Swapping side chains on a minibinder for a BrnT family toxin

The binder covers a stretch of strand surface on a bacterial BrnT family toxin, along with neighboring loops and helices. Hydrophobic side chains form much of this patch, with charged ones around them. The binder, 72 residues long, lays its first helix across it.

Target sequence: MNHLTFEWDSAKDASNLMKHGVSFSEAKTVFTDEFARLIADPDHSEDEDRFLLLGTSINSRLLVVCHCIREGEVIRVISARKADKRERKVYEGYRNA

Starting binder sequence: MSKKTRKAKNMMLHLVALIEASDGDNEEARKLIKEARELIKKGDYEEAADKLAKYMPKQDAIEEARELLEQQ

Co-folded model of the target and the binder:
Amino acid sequence: MNHLTFEWDSAKDASNLMKHGVSFSEAKTVFTDEFARLIADPDHSEDEDRFLLLGTSINSRLLVVCHCIREGEVIRVISARKADKRERKVYEGYRNA
Amino acid sequence: MSKKTRKAKNMMLHLVALIEASDGDNEEARKLIKEARELIKKGDYEEAADKLAKYMPKQDAIEEARELLEQQ
Repeated sequence: MNHLTFEWDSAKDASNLMKHGVSFSEAKTVFTDEFARLIADPDHSEDEDRFLLLGTSINSRLLVVCHCIREGEVIRVISARKADKRERKVYEGYRNA
Repeated sequence: MSKKTRKAKNMMLHLVALIEASDGDNEEARKLIKEARELIKKGDYEEAADKLAKYMPKQDAIEEARELLEQQ
């Protein structure tokens, strides 16, 4: 396939934008960053299939996108926020290594 | 299927999705995506991980998937 299918709860999208200043439409663009790092969420007891994607959005912001994969390889965006300073150092170290 | 194997499978599916989004117009990437998906569908998870590792050697998630598969 030439593109991913994304889904999300519209109320969660609105809430995330209000709280974190990040829309899920922007968050999904992080998947186009070839240097994005996929990080498993090891401590999530309810849904162990959650992952974090640390990468740069189309708006040039470094984001952390919490997501999971649904059947049919659909990406469900759960939350998104700007990376903190430590996460930025991890990303820059990974990218420059 | 064990929980560890399921997690490794899902990690690899996420990595395939990442390749498709970031490099999906590249012919080599499209071939890799097709092959990796087919291997995952057949349950050939170690071979799928090997193909992904050759394509994205800096992605730590691949080694994590391999470790989960070995812990079975």

All structures and binding outcomes here come from computer prediction, not measurement. Each mutant carries one swap in the binder and is compared with the working design, the best so far.

Binder A61, in helix 4, rests against target L38. Is predicted binding impaired by A61->N? Yes, impaired, and the starting binder remains the working design. The mutant cannot be placed reliably on the target; a larger, polar amide may sit poorly beside the leucine.

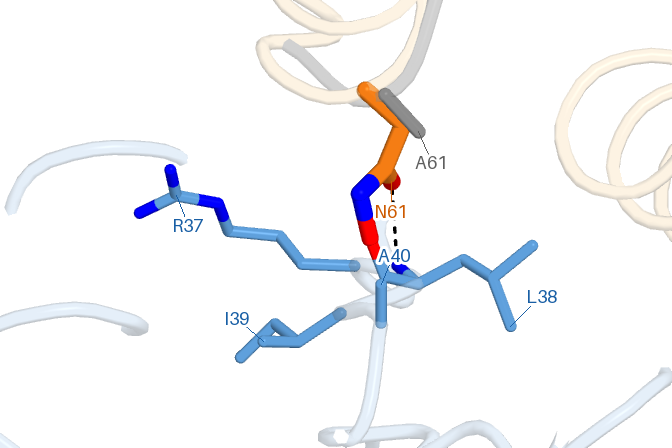
A61->N near target R37, L38, I39 and A40, with the old side chain in gray, the new one in orange and target residues in blue. Throughout, dashed lines are the polar contacts of just the one model drawn; only those that persist from model to model count as bonds in the text.

Binder N10, in helix 1, hydrogen-bonds to target D49 and touches F51. What happens to predicted binding when the binder carries N10->S? It improves greatly, and S10 joins the working design. Serine keeps both interactions and also nestles against D49. Its shorter side chain probably supplies the hydrogen bond with less crowding.

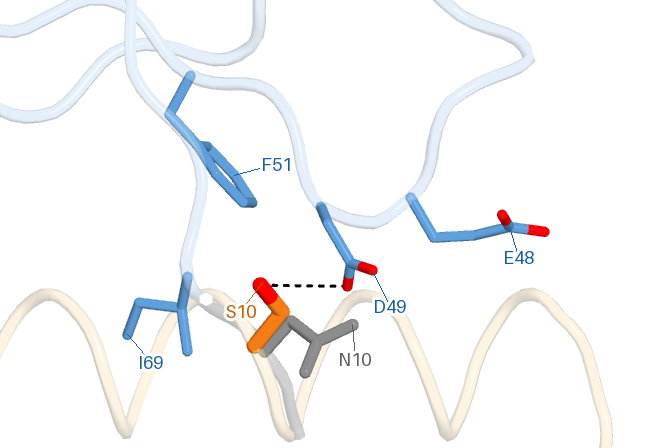
N10->S near target E48, D49 and F51.

Binder K7, in helix 1, only grazes target A40 and F51. Could you tell me whether K7->I improves predicted affinity? No, it drops, so lysine stays. Isoleucine merely brushes target D49 and F51, while binder R6 gains a salt bridge to D49. These contacts do not explain the decline.

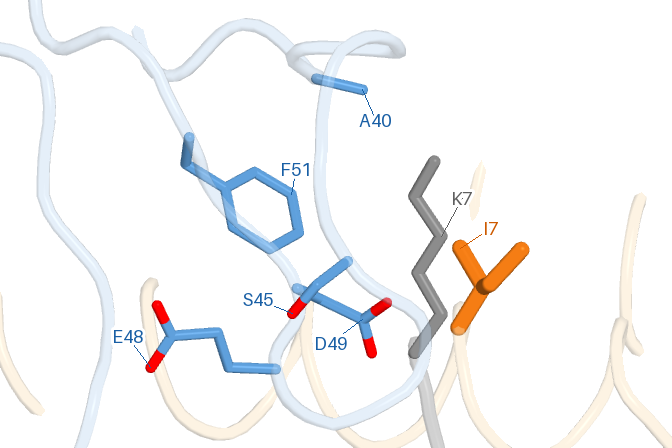
K7->I near target A40, D49 and F51.

Binder A17, in helix 1, lies against target L4. Does A17->S impair modelled binding? Yes, it does, and alanine is kept. Serine only skims target L4 and E73. Binder S10, H14 and L15 lose their contacts with target F51, C68 and L38 respectively, and binder D23 comes near the like-charged target E34. A hydroxyl may suit this hydrophobic spot poorly enough to shift the helix.

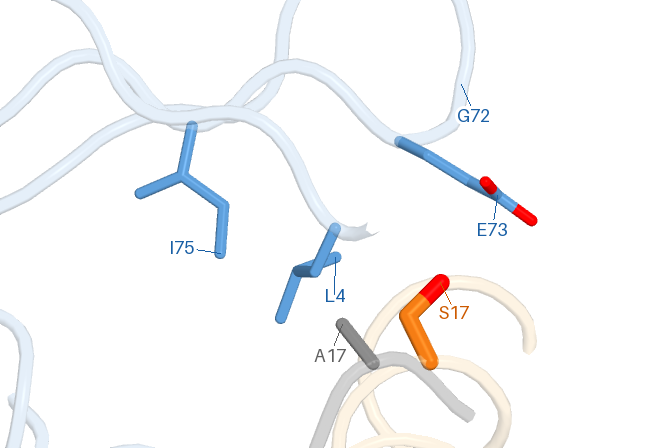
A17->S near target L4, E73 and I75.

Binder H14, in helix 1, touches target L38, F51, H67, C68 and I69, and hydrogen-bonds to H67. What becomes of binding with H14->W? It is predicted to deteriorate sharply, and the swap is dropped. No trustworthy bound arrangement emerges, probably because the double ring is too large for so enclosed a site.

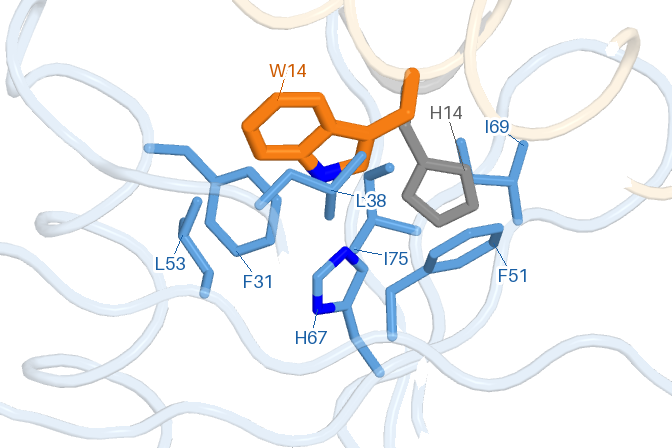
H14->W near target L38, F51, H67 and I69.

Binder Q59, in a loop, hydrogen-bonds to the backbone of target A36 and L38. Would you tell me whether Q59->G raises the computed affinity? No, it falls steeply, so glutamine stays. The mutant's position on the target is uncertain. Glycine has no side chain to make those bonds and may also loosen the loop.

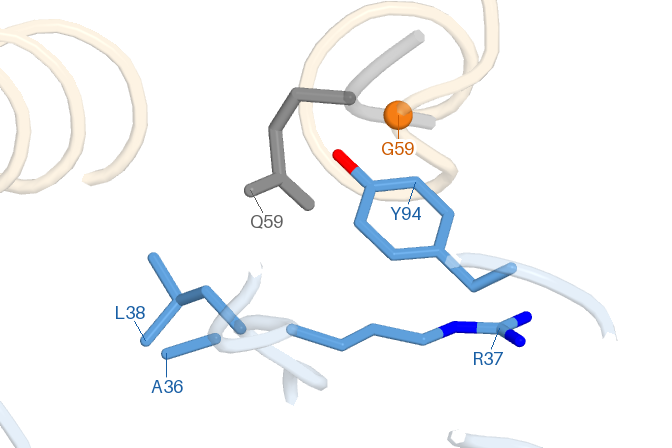
Q59->G near target A36, R37 and L38.

Binder S10 hydrogen-bonds to target D49 and sits against both D49 and F51. Is binding expected to suffer from S10->K? Yes, it is, and serine is retained. Lysine still touches both residues, but the hydrogen bond disappears without a salt bridge replacing it, and binder S22 loses touch with target E34. A short polar group seems to fit here better than a long one, even one of complementary charge.

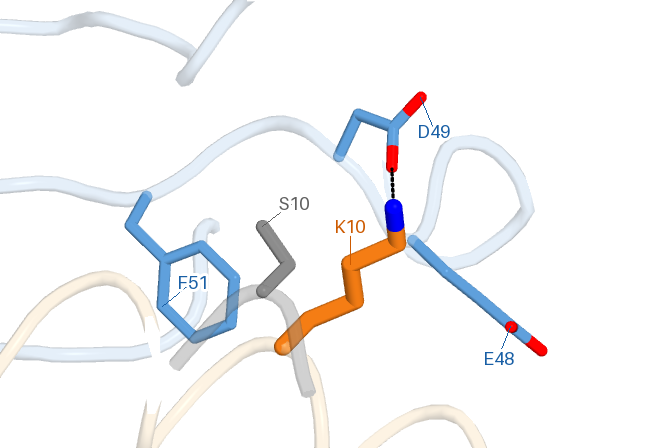
S10->K near target E48, D49 and F51.

Binder A61 contacts target L38 through its methyl group. What happens to modelled binding with A61->F? It deteriorates, leaving alanine in place. The ring reaches target L38, I39 and F51, and binder L18 picks up L38, but binder Q59 loses its hydrogen bond to the L38 backbone. Together with the asparagine result, this suggests that extra bulk here disturbs the fit, whether polar or hydrophobic.

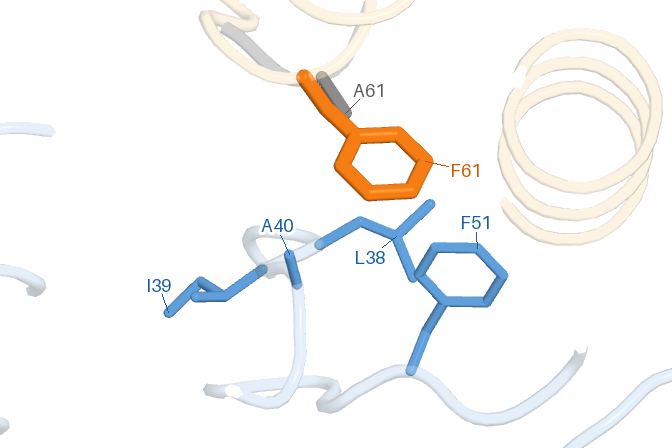
A61->F near target L38, I39 and F51.

Binder K3, early in helix 1, has no consistent contact with the target. Can you say whether K3->R improves predicted affinity? Yes, it improves, and R3 enters the working design. Arginine just brushes target E46. Its broad positive group may favor that acidic neighbor, though so faint a contact explains little.

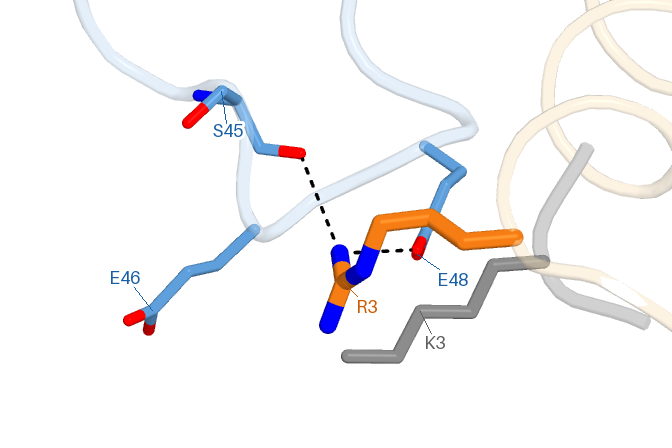
K3->R near target S45, E46 and E48.

Binder L18, in helix 1, leans on target F31 and L53. Is computed binding impaired by L18->V? Yes, impaired, so leucine stays. Valine touches the same residues, but the backbone of binder Q59 loses a hydrogen bond to target Y94. Being shorter and less suited to a helix, valine may fill this hydrophobic patch less well.

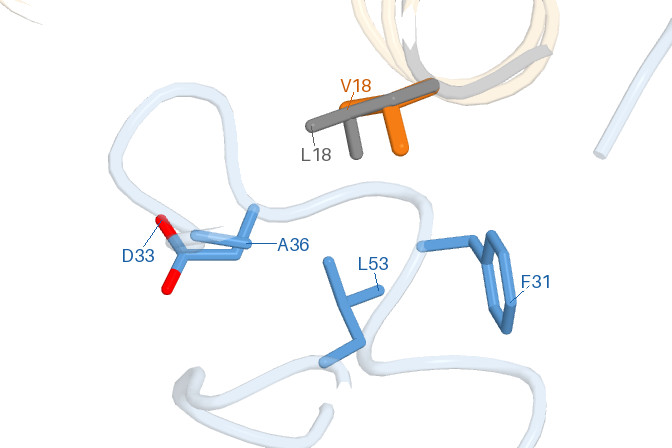
L18->V near target F31, A36 and L53.

Binder K58, in the loop beside Q59, lies along target Y94, bonds to it through its own backbone, and hydrogen-bonds to the backbone of target A97. How does binding respond to K58->D? It is predicted to deteriorate badly, and the swap is discarded. No dependable complex is found. Short, negative aspartate probably can neither cover the tyrosine nor donate a hydrogen bond to the target's backbone.

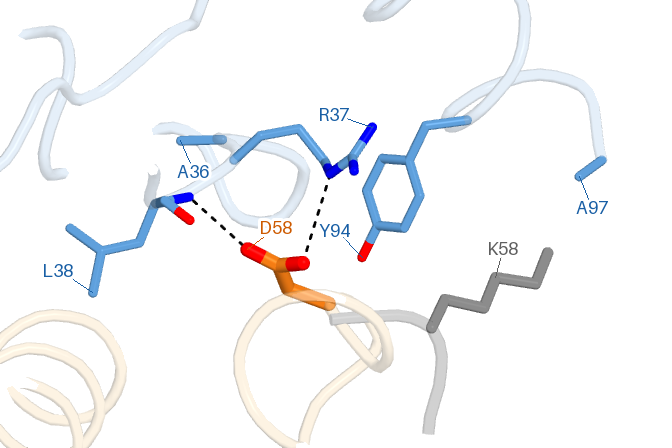
K58->D near target Y94 and A97.

Binder E20, in helix 1, touches target H3 and L4. Could you tell me whether E20->Y improves the expected affinity? No, it plunges, and glutamate is kept. The mutant has no convincing placement on the target. A rigid ring may crowd the start of the target chain, or the negative charge may be missed.

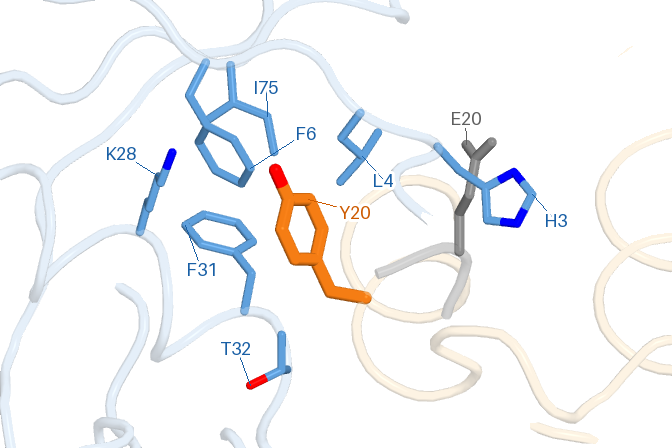
E20->Y laid onto the earlier design's pose, near target H3, L4 and F31.

Binder G24, in the loop after helix 1, is in faint contact with target H3. Does G24->I impair predicted binding? Yes, severely, so glycine remains. Isoleucine finds no lasting partner, binder S22 loses target T32, and the backbone of binder Q59 loses its bond to target Y94. The turn may need a backbone shape that glycine adopts easily and a branched residue resists.

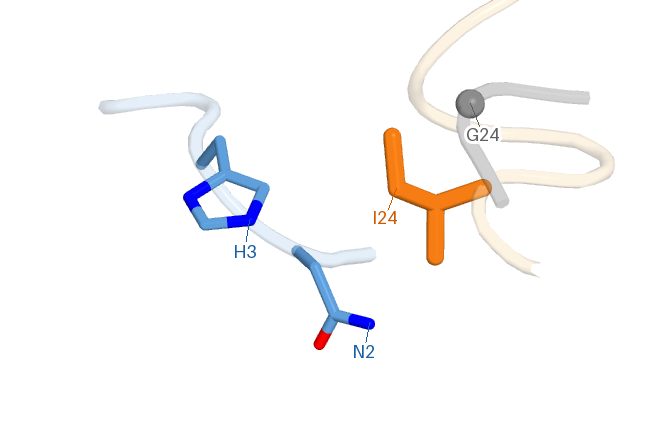
G24->I near target N2 and H3.

Binder K58 still holds target Y94 and the backbone of A97. What happens to predicted binding when the binder carries K58->R? It stays about level, and the working design keeps lysine. Arginine preserves the backbone bond to Y94 and lies against Y94 and A97, with its side chain now bonding to the backbone of Y94 instead of A97. Either long, positive residue appears able to do what aspartate cannot.

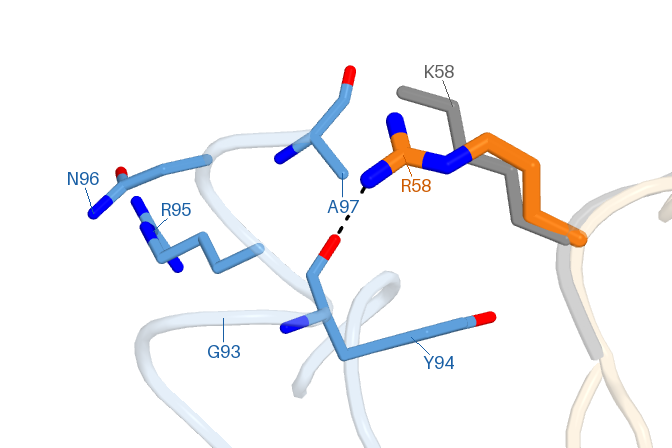
K58->R near target Y94, R95 and A97.

Binder Q59 bonds to the backbone of target A36 and L38, and through its own backbone to Y94. Would you tell me whether Q59->R increases modelled affinity? No, it drops heavily, and glutamine stays. As with glycine, the bound position is unresolved. Glutamine's amide both donates and accepts hydrogen bonds, which likely suits this exposed backbone; arginine's side chain only donates, and brings positive charge near target R37.

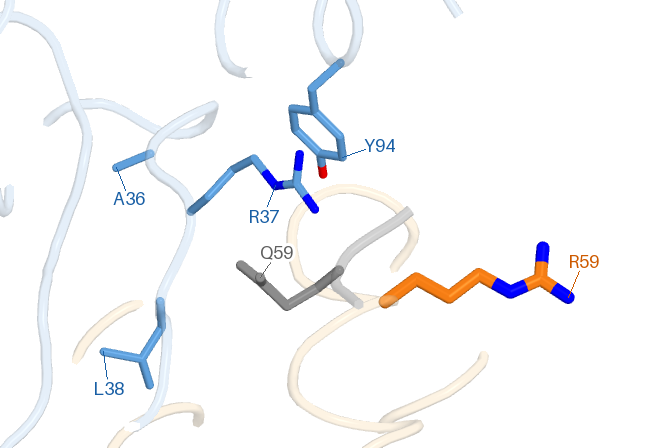
Q59->R near target A36, R37, L38 and Y94.

Binder H14 is surrounded by target L38, F51, H67, C68 and I69. Is predicted binding impaired by H14->T? Not at all; it is greatly enhanced, and T14 joins the working design. Threonine touches only L38 and H67. Along the helix, binder R3 settles against target E46, binder K7 against target D49 and binder L13 against target E73, while binder S10 loses its close packing with D49. A smaller residue probably lets the helix seat better, consistent with tryptophan's poor showing.

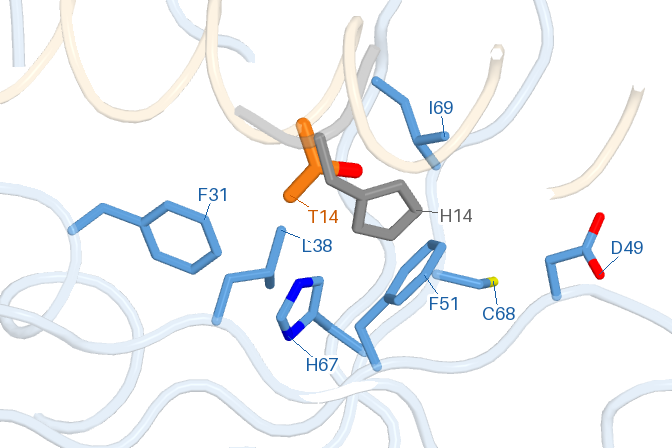
H14->T near target L38, F51, H67 and I69.

With T14 in place, binder E20 touches just target H3. What happens to computed binding with E20->Y in this setting? It again deteriorates sharply, and glutamate stays. Once more the complex cannot be modelled with confidence, suggesting that tyrosine is a poor local match whichever of the two residues occupies position 14.

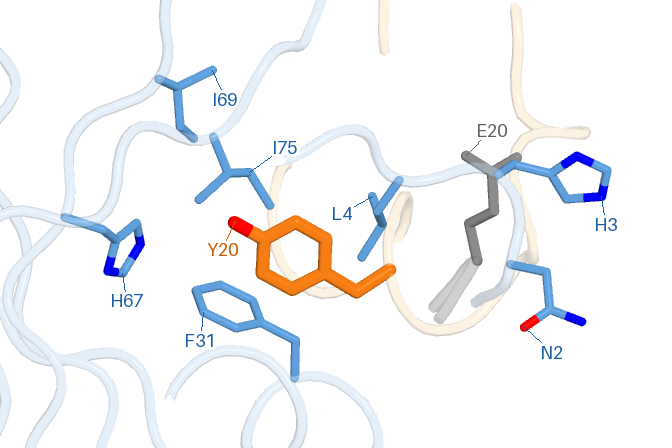
E20->Y near target N2, H3 and L4.

Binder A21, in helix 1, rests on target F31. Can you say whether A21->S improves predicted affinity? No, it drops, so alanine is retained. Serine keeps the contact and adds a hydrogen bond to the F31 backbone, but binder R3 loses target E46. The new bond may not repay the cost of burying a hydroxyl beside an aromatic ring.

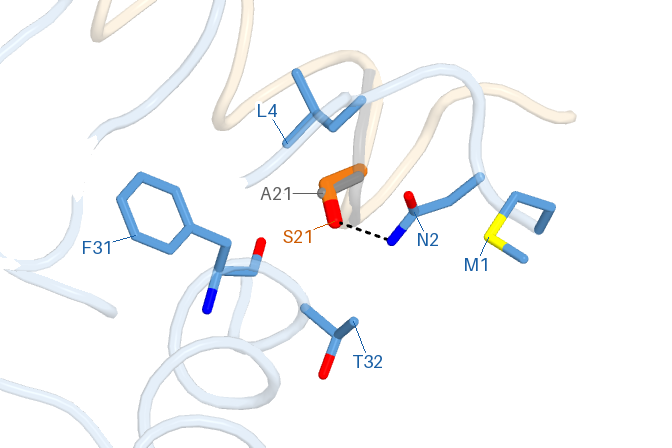
A21->S near target L4, F31 and T32.

The best design overall carries K3->R + N10->S + H14->T. It is predicted to bind far better than the starting binder, with a confidently modelled interface.

Final binder sequence: MSRKTRKAKSMMLTLVALIEASDGDNEEARKLIKEARELIKKGDYEEAADKLAKYMPKQDAIEEARELLEQQ

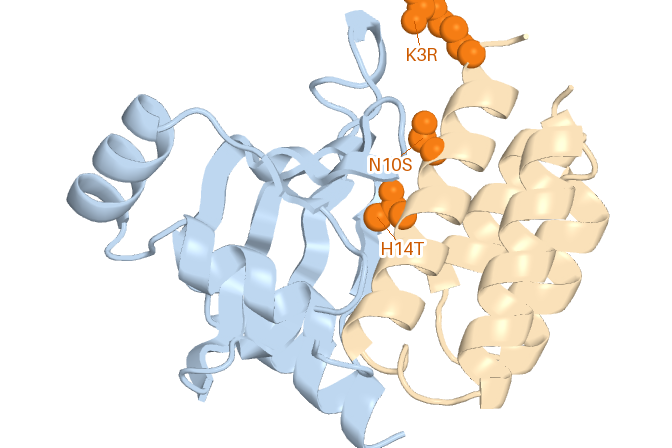
The whole final complex, with the target in pale blue, the binder in pale orange and the side chains that differ from the start as orange spheres.

On this target, the predictions favor a helix that lies snugly over the hydrophobic patch. That means small polar residues at binder positions 10 and 14, serine by target F51 and threonine by target L38 and H67. Alanine is preferred at binder 17, 21 and 61, facing target L4, F31 and L38, and leucine at binder 18, against target F31 and L53. Binder M11 and L15, never varied, add hydrophobic contact with target F51 and L38.

Around that core, the predictions favor glutamine at binder 59 for the backbone of target A36 and L38, lysine or arginine at 58 for target Y94 and A97, glutamate at 20 by target H3, and glycine in the turn at 24. Arginine at binder 3 and lysine at 7 face the acidic target E46 and D49. The modelled salt bridges from binder R6, R37 and D60 to target D49, E73 and R37 respectively are untested by swaps.

The changes to avoid, by these predictions, are large rings at binder 14, 20 and 61, polar replacements for the interface alanines, lysine at 10, aspartate at 58, branched replacements at 7, 18 and 24, and loss of the glutamine at 59. Extra contacts alone are no guarantee of better predicted binding; a side chain has to fit without displacing its neighbors.